# Mutating a minibinder against D-aminoacyl-tRNA deacylase

The starting design was a 63-residue minibinder that laid three β-strands and nearby loops against helices and loops of bacterial D-aminoacyl-tRNA deacylase.

Target sequence: MRVVLQRVSEASVLVDGEVVGAIGPGRGLLLFVGFTHGDGPDVLPRMADKILRLRIFADSAGKMNLSALDVGASLLVVSQFTLYADIRQGRRPSFTDALPPDPAALLFDAFVRELRSSGLTVSTGRFGAHMEVRLVNDGPVTLFLDDRELWPKGD

Starting design: SKLLYRSEDKKALVMEYKGRYYLRIKGIEDVNESLWTFTKDGDTVTVTSPDGSIVLTLTYIDF

The two are predicted to dock like this:
């Protein structure tokens, strides 16, 4: 499971010119989420808790000491299978490491439910659609999260 | 131990993992699986909505 996290002041997703999900203006996170072969439901609570508790929002002194939970951030969650692109051979990306759409859609929905259990506002894109994603990165702050790096086997 | 099931029209998906069910239905957002009834019989899972108005039969698929 991979997540690209951006701290945003606003973000939106358009499908066929229509807004299907949006957050802001205000304090927010945009999450691009992808799954690989062997991913299951067990990682979803761990990744959600990690994201919600990361201290990446400024306090009154301007230090990154506050979490999304502390500030009541809004979340926009967007499916992104291309996080599992293999670009090591040739100039054409391979997506064979991405989990197939059906199991990926189930895990994506389960992940959104984990995030919503926090009581924060959670909006989504449209799984499997061509999406136009608009954002203002506020910082900038961009993090890459991989469950295999965060929680190596046996942790 | 992840088992995937799909409806004939491909609009509904179920994952069974460690005795828990995860449900996706196209056009229904925010499904709370804890409020739905899941009945397994061999390679088939029957899903019933909380009010009984939706009854779906899903068949095991290899993925």
């Amino acid at each position: 499971m991979r997540v690209v996290l951006q701290r945003v002041s606003e973000a939106s997703v358009l499908v066929d010119g229509e807004v299907v999900g949006a957050i802001g203006p205000g304090r927010g996170l945009l999450l691009f989420v992808g799954f690989t072969h062997g991913d299951g439901p067990d990682v979803l609570p761990r990744m959600a808790d990690k994201i919600l508790r990361l201290r990446i929002f400024a306090d009154s002194a301007g230090k990154m000491n506050l979490s999304a939970l502390d500030v009541g951030a809004s979340l926009l969650v967007v499916s992104q299978f291309t996080l599992y692109a293999d670009i090591r051979q040739g100039r054409r990306p391979s997506f064979t490491d991405a989990l197939p759409p059906d199991p990926a859609a189930l895990l994506f929905d389960a992940f959104v439910r984990e995030l919503r259990s926090s009581g924060l506002t959670v909006s989504t894109g449209r799984f499997g659609a061509h999406m136009e994603v608009r954002l203002v990165n506020d910082g900038p702050v961009t993090l890459f999260l991989d469950d295999r790096e965060l929680w190596p086997k046996g942790d | 131990s992840k088992l995937l099931y799909r409806s004939e029209d491909k609009k509904a998906l179920v994952m069974e993992y460690k005795g828990r069910y995860y449900l996706r239905i196209k056009g229904i957002e925010d499904v709370n699986e804890s409020l739905w009834t899941f009945t397994k019989d061999g390679d088939t899972v029957t899903v019933t909505s909380p009010d009984g108005s939706i009854v779906l039969t899903l068949t095991y698929i290899d993925f």

Binder residues L13, M15, Y22 and F63 covered a largely nonpolar patch formed by target P41, P103, L106, L107 and A110. Around it, binder R6, K18, R24, D30 and E33 made salt bridges to target D102, D42, D109, R116 and R113, respectively.

All structures and outcomes here came from computation, not from experiment. Each design was made from, and compared with, the best one so far, called the template.

## M15T

Binder M15, on strand 2, lay against target P41, P103, L106 and L107. Once the binder acquired M15T, the complex was predicted to be far less stable. No reliable pose emerged. The short, polar threonine probably could not fill the space between these nonpolar residues.

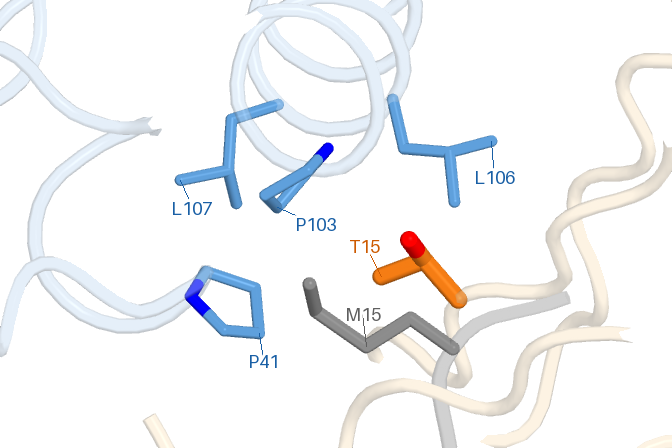
M15T with target P41, P103, L106 and L107; close-ups show the old side chain in gray, the new in orange and target residues in blue. These views use one predicted model apiece and draw its polar contacts as dashes; the text follows the consensus of the predictions, so the two can differ.

## V31Q

Binder V31, in a loop, grazed target R113. Against the template, V31Q was about equivalent in predicted binding. Q31 made a backbone hydrogen bond to R113, which requires no glutamine side chain and apparently added little. Valine stayed.

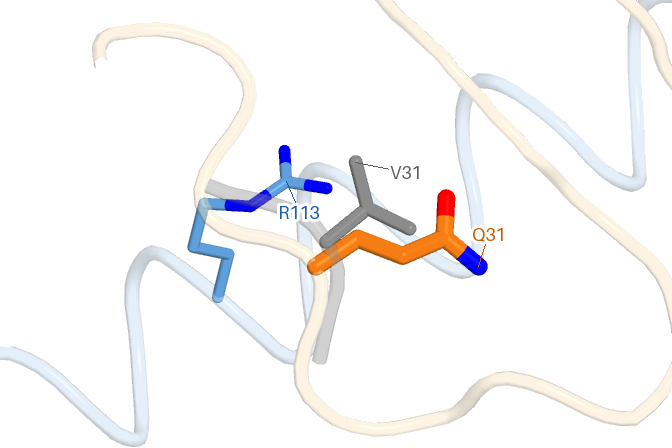
V31Q beside target R113.

## K2H

Binder K2, in a loop, rested on target D39 and hydrogen-bonded to its backbone. Predicted binding after K2H was weaker. H2 only brushed target G38, D39 and G40, suggesting that the shorter, stiffer side chain gave up the hydrogen bond without finding a substitute.

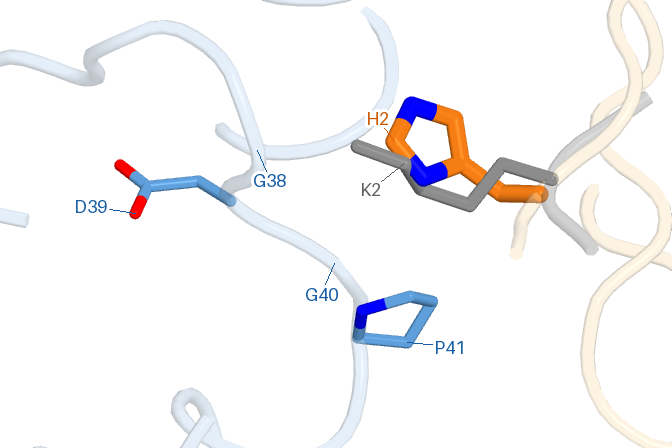
K2H near target G38, D39, G40 and P41.

## L13Y

Binder L13, on strand 2, packed against target D102 and L106. Modelled engagement of the target by the L13Y variant waned sharply. The binder could not be placed with confidence, perhaps because the large phenol ring did not fit where leucine had.

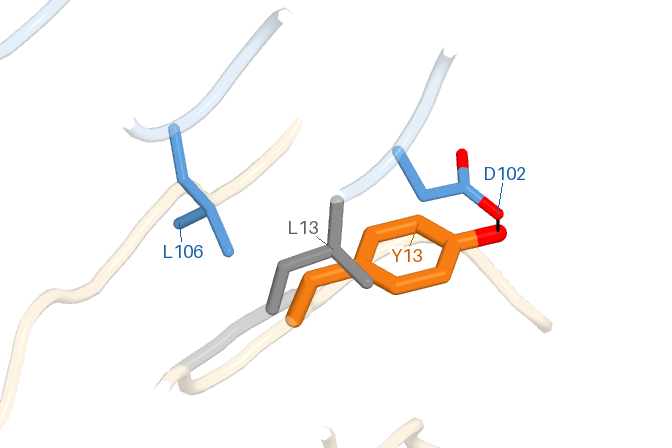
L13Y with target D102 and L106.

## R24L

Binder R24, on strand 3, lay across target A105, L106 and D109, forming a salt bridge with the last. Placed in the template, R24L seemed favorable to predicted binding, and it was carried forward.

L24 touched the same three residues without the salt bridge. Elsewhere, binder E29 paired with target R116, and binder V31 made a backbone hydrogen bond to target R113. Leucine may have covered this partly nonpolar site without the cost of stripping water from a charge, though the new loop contacts could also have contributed.

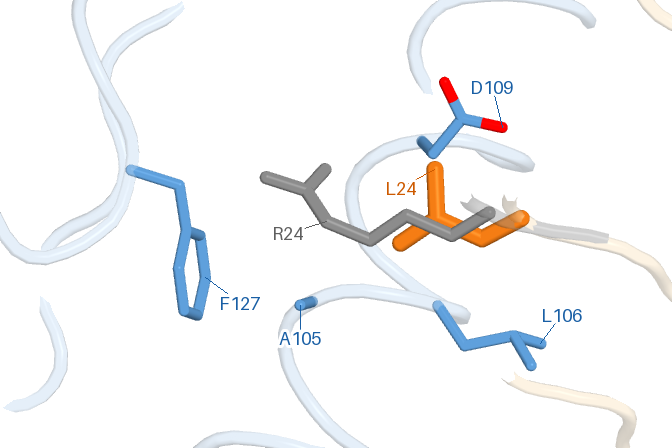
R24L with target A105, L106, D109 and F127.

## E33F

Binder E33, in a loop, formed a salt bridge with target R113. The computed effect of E33F on binding was strongly detrimental. F33 hardly reached R113, the pose shifted, and binder E29 and D30 both lost their salt bridges to target R116. The glutamate had probably helped anchor this acidic loop.

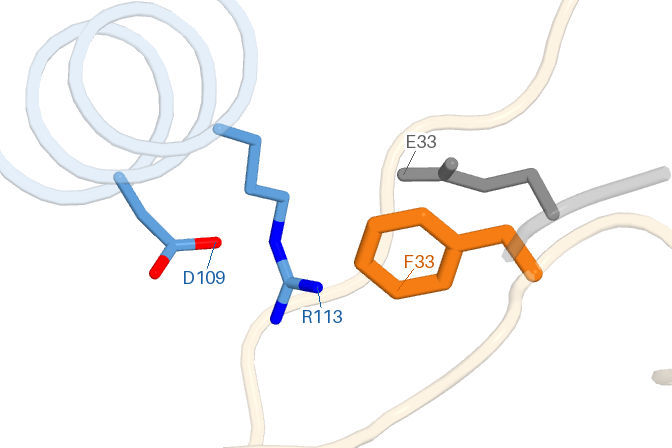
E33F with target D109 and R113.

## L4I

Binder L4, on strand 1, contacted target P103. With L4I added, the complex was predicted to be more stable, and the template became L4I/R24L.

I4 reached target L106 as well as P103. Binder L13, I61 and F63 picked up packing against target L106, D102 and P100, respectively. In exchange, binder K2 and M15 stopped packing against target D39 and P103, respectively, and binder E29 lost its bridge to target R116. The β-branched isoleucine suits a strand and may have settled the sheet more snugly on the target.

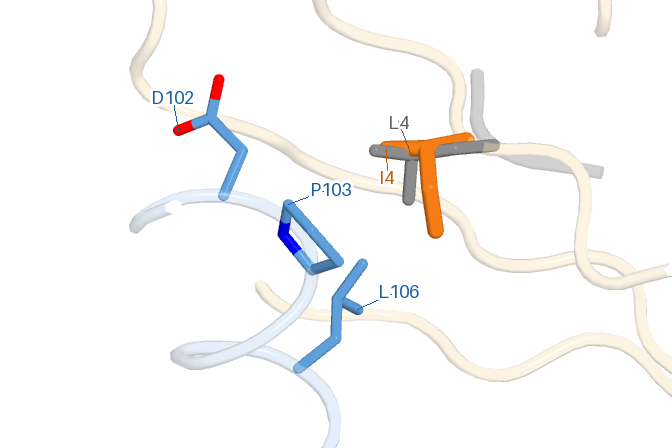
L4I with target D102, P103 and L106.

## L23V

Binder L23, on strand 3, had only glancing contact with target L106, D109 and R113. Compared with the template, L23V was roughly equivalent in modelled binding and was not kept. V23 made the same faint contacts, so a smaller nonpolar residue apparently sufficed.

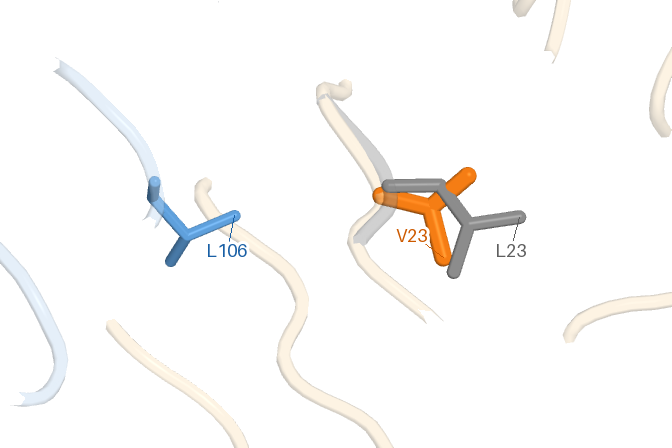
L23V near target L106.

## E33R

This mutation reversed the charge of binder E33, the partner of target R113. Binding after E33R was predicted to be much weaker.

R33 found no lasting contact, and the pose shifted. Binder L3 and Y17 made new contacts with target P41, and binder K18 paired with target E114. However, binder K2, I4 and R6 lost their links to target D39, L106 and D102, respectively. Replacing attraction to R113 with repulsion plausibly displaced the binder.

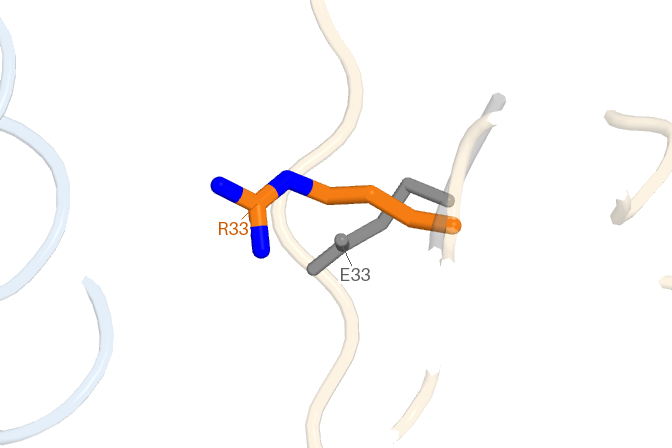
E33R, with the template superimposed on the variant's pose.

## V14Y

Binder V14, on strand 2, only skimmed target L106. Predicted engagement by the V14Y variant fell steeply, and no dependable pose was found. Side chains alternate sides along a strand, so with binder L13 and M15 facing the target, the bulky tyrosine probably pointed into the binder and disturbed its fold.

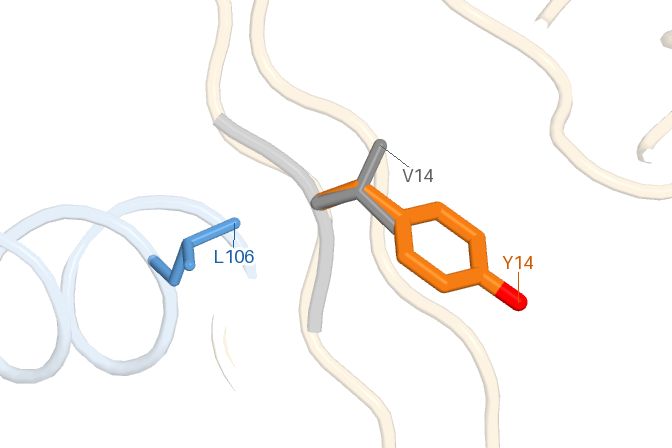
V14Y laid onto the template's pose, with target L106.

## E33S

Here a small, neutral side chain replaced the binder glutamate that bridged to target R113. In the template, E33S appeared unfavorable to predicted binding. S33 had no steady contact with the target. Since serine added neither bulk nor repulsion, the result suggested that the salt bridge itself mattered.

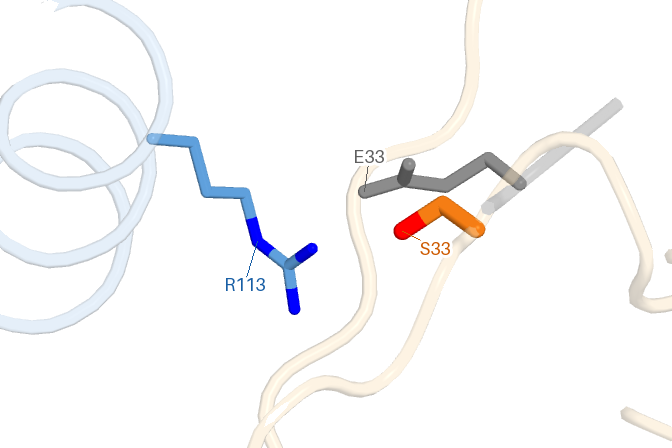
E33S beside target R113.

## F63K

F63, the binder's C-terminal residue, sat on target P100 and P103. The predicted effect of F63K on binding was severely detrimental. The binder adopted a different pose, in which K63 just grazed target R113. Aromatic rings pack well against prolines, and a flexible, charged lysine was probably a poor substitute.

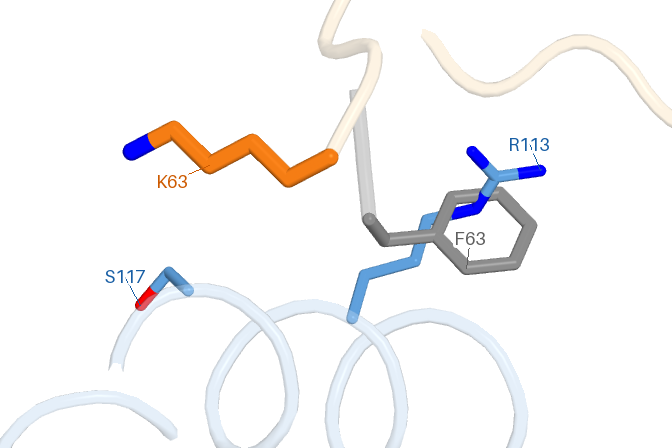
F63K with target R113 and S117, the template superimposed on the variant's pose.

## Y17F

Binder Y17, on strand 2, lay against target G40, P41 and D42 and hydrogen-bonded to D42. On acquiring Y17F, the binder was expected to form a far less stable complex. The pose changed, leaving F17 without a consistent contact. Only the hydroxyl had been removed, so its hydrogen bond likely helped set the binder's orientation.

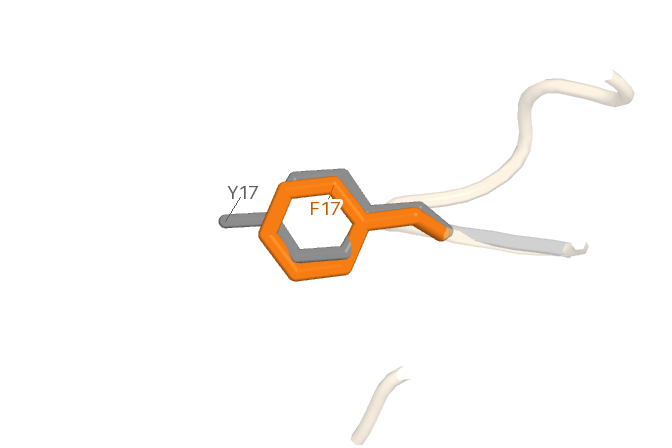
Y17F, with the template overlaid on the variant's pose.

## L23E

This mutation put a charge at binder L23, which lightly touched target L106, D109 and R113. Relative to the template, L23E was far weaker in computed binding and yielded no trustworthy pose. Given that valine had been tolerated, the position probably needed a nonpolar residue to support the binder's core.

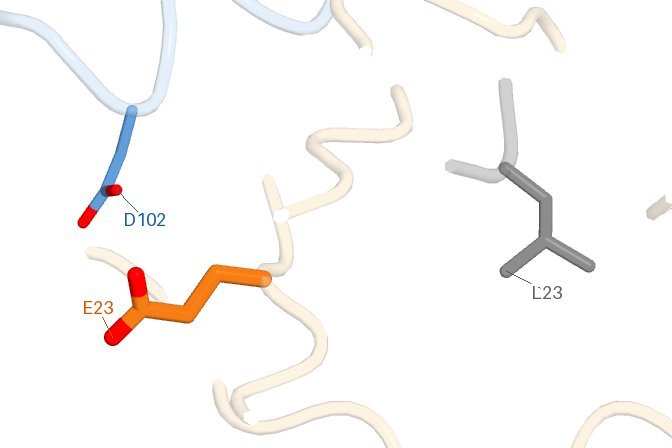
L23E laid onto the template's pose, with target D102.

## K2Q

In the template, binder K2 still hydrogen-bonded to the backbone of target D39. Predicted binding after K2Q was about the same, and lysine stayed. Q2 preserved that bond, while binder Y22 regained packing against target A110. The positive charge therefore seemed dispensable.

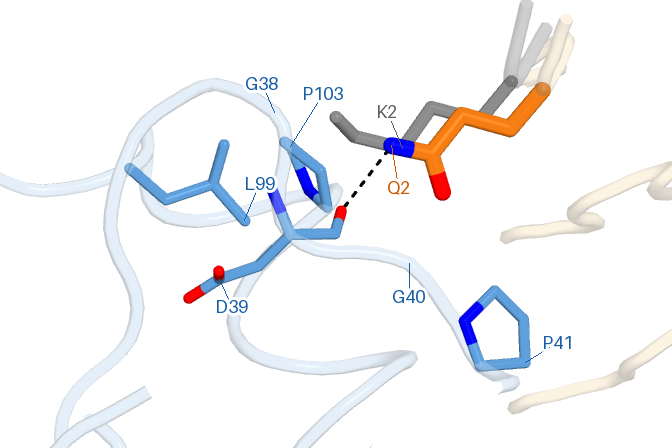
K2Q with target G38 to P41, L99 and P103.

## K2R

Arginine retained the charge of binder K2, the hydrogen-bond partner of the target D39 backbone. Computed engagement of the target by the K2R variant waned. R2 made the same hydrogen bond, so the contacts did not explain the decline.

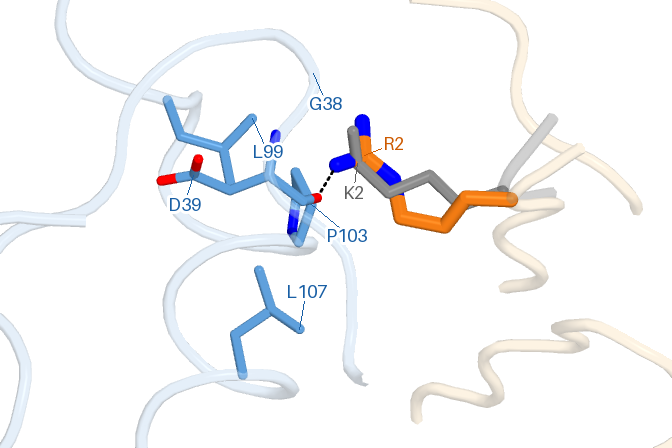
K2R with target G38, D39, L99, P103 and L107.

## K2M

A nonpolar side chain of similar length replaced binder K2, whose contact was the hydrogen bond to target D39. Placed in the template, K2M seemed favorable to predicted binding and was kept.

M2 gave up the hydrogen bond and packed against target L107. Binder Y22 also regained target A110, and binder F63 reached target L99. The Y22 contact had come with K2Q too, without clear benefit, so the added packing on L107 and L99 was the likelier cause.

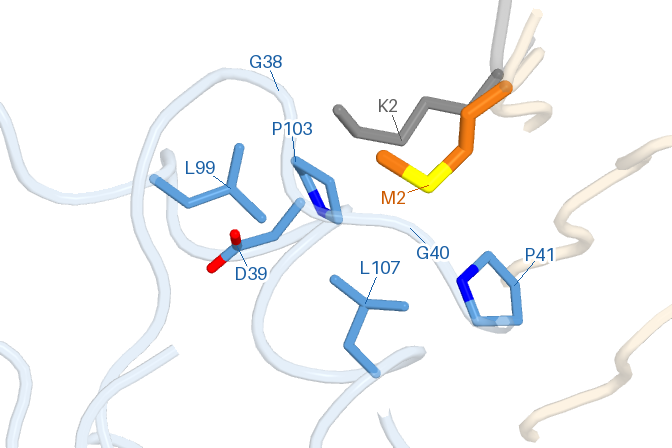
K2M with target G38 to P41, L99, P103 and L107.

## K2M/L4I/R24L

The best design carried K2M/L4I/R24L: SMLIYRSEDKKALVMEYKGRYYLLIKGIEDVNESLWTFTKDGDTVTVTSPDGSIVLTLTYIDF

Its interface was modelled with confidence, and its predicted binding was far better than that of the starting design.

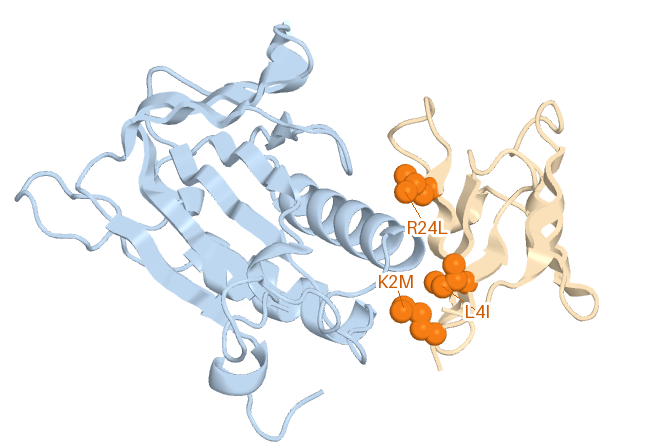
The whole complex, with the target in pale blue, the binder in pale orange and the K2M/L4I/R24L side chains as orange spheres.

## What the target wanted from a binder

The predictions favored close nonpolar coverage of target P41 and the surface from L99 to A110. The binder supplied methionines at 2 and 15 against target L107, isoleucine at 4 and leucine at 13 against target L106, and leucine at 24 against target A105 and D109. Binder F63 placed an aromatic ring on target L99, P100 and P103, while binder Y22, never mutated, covered target P41 and A110.

Around this patch, the predictions favored two polar anchors: the hydroxyl of binder Y17 on target D42, and the carboxylate of binder E33 on target R113. Salt bridges from binder R6 and K18 to target D102 and D42 persisted but were not tested directly. Other polar contacts were expendable, as nonpolar residues did better at binder positions 2 and 24.

The models argued against bulky tyrosine at binder positions 13 and 14, a short polar residue at 15, and histidine or arginine at 2. They also disfavored a charge in place of binder L23 or F63, and every tested mutation that removed either polar anchor.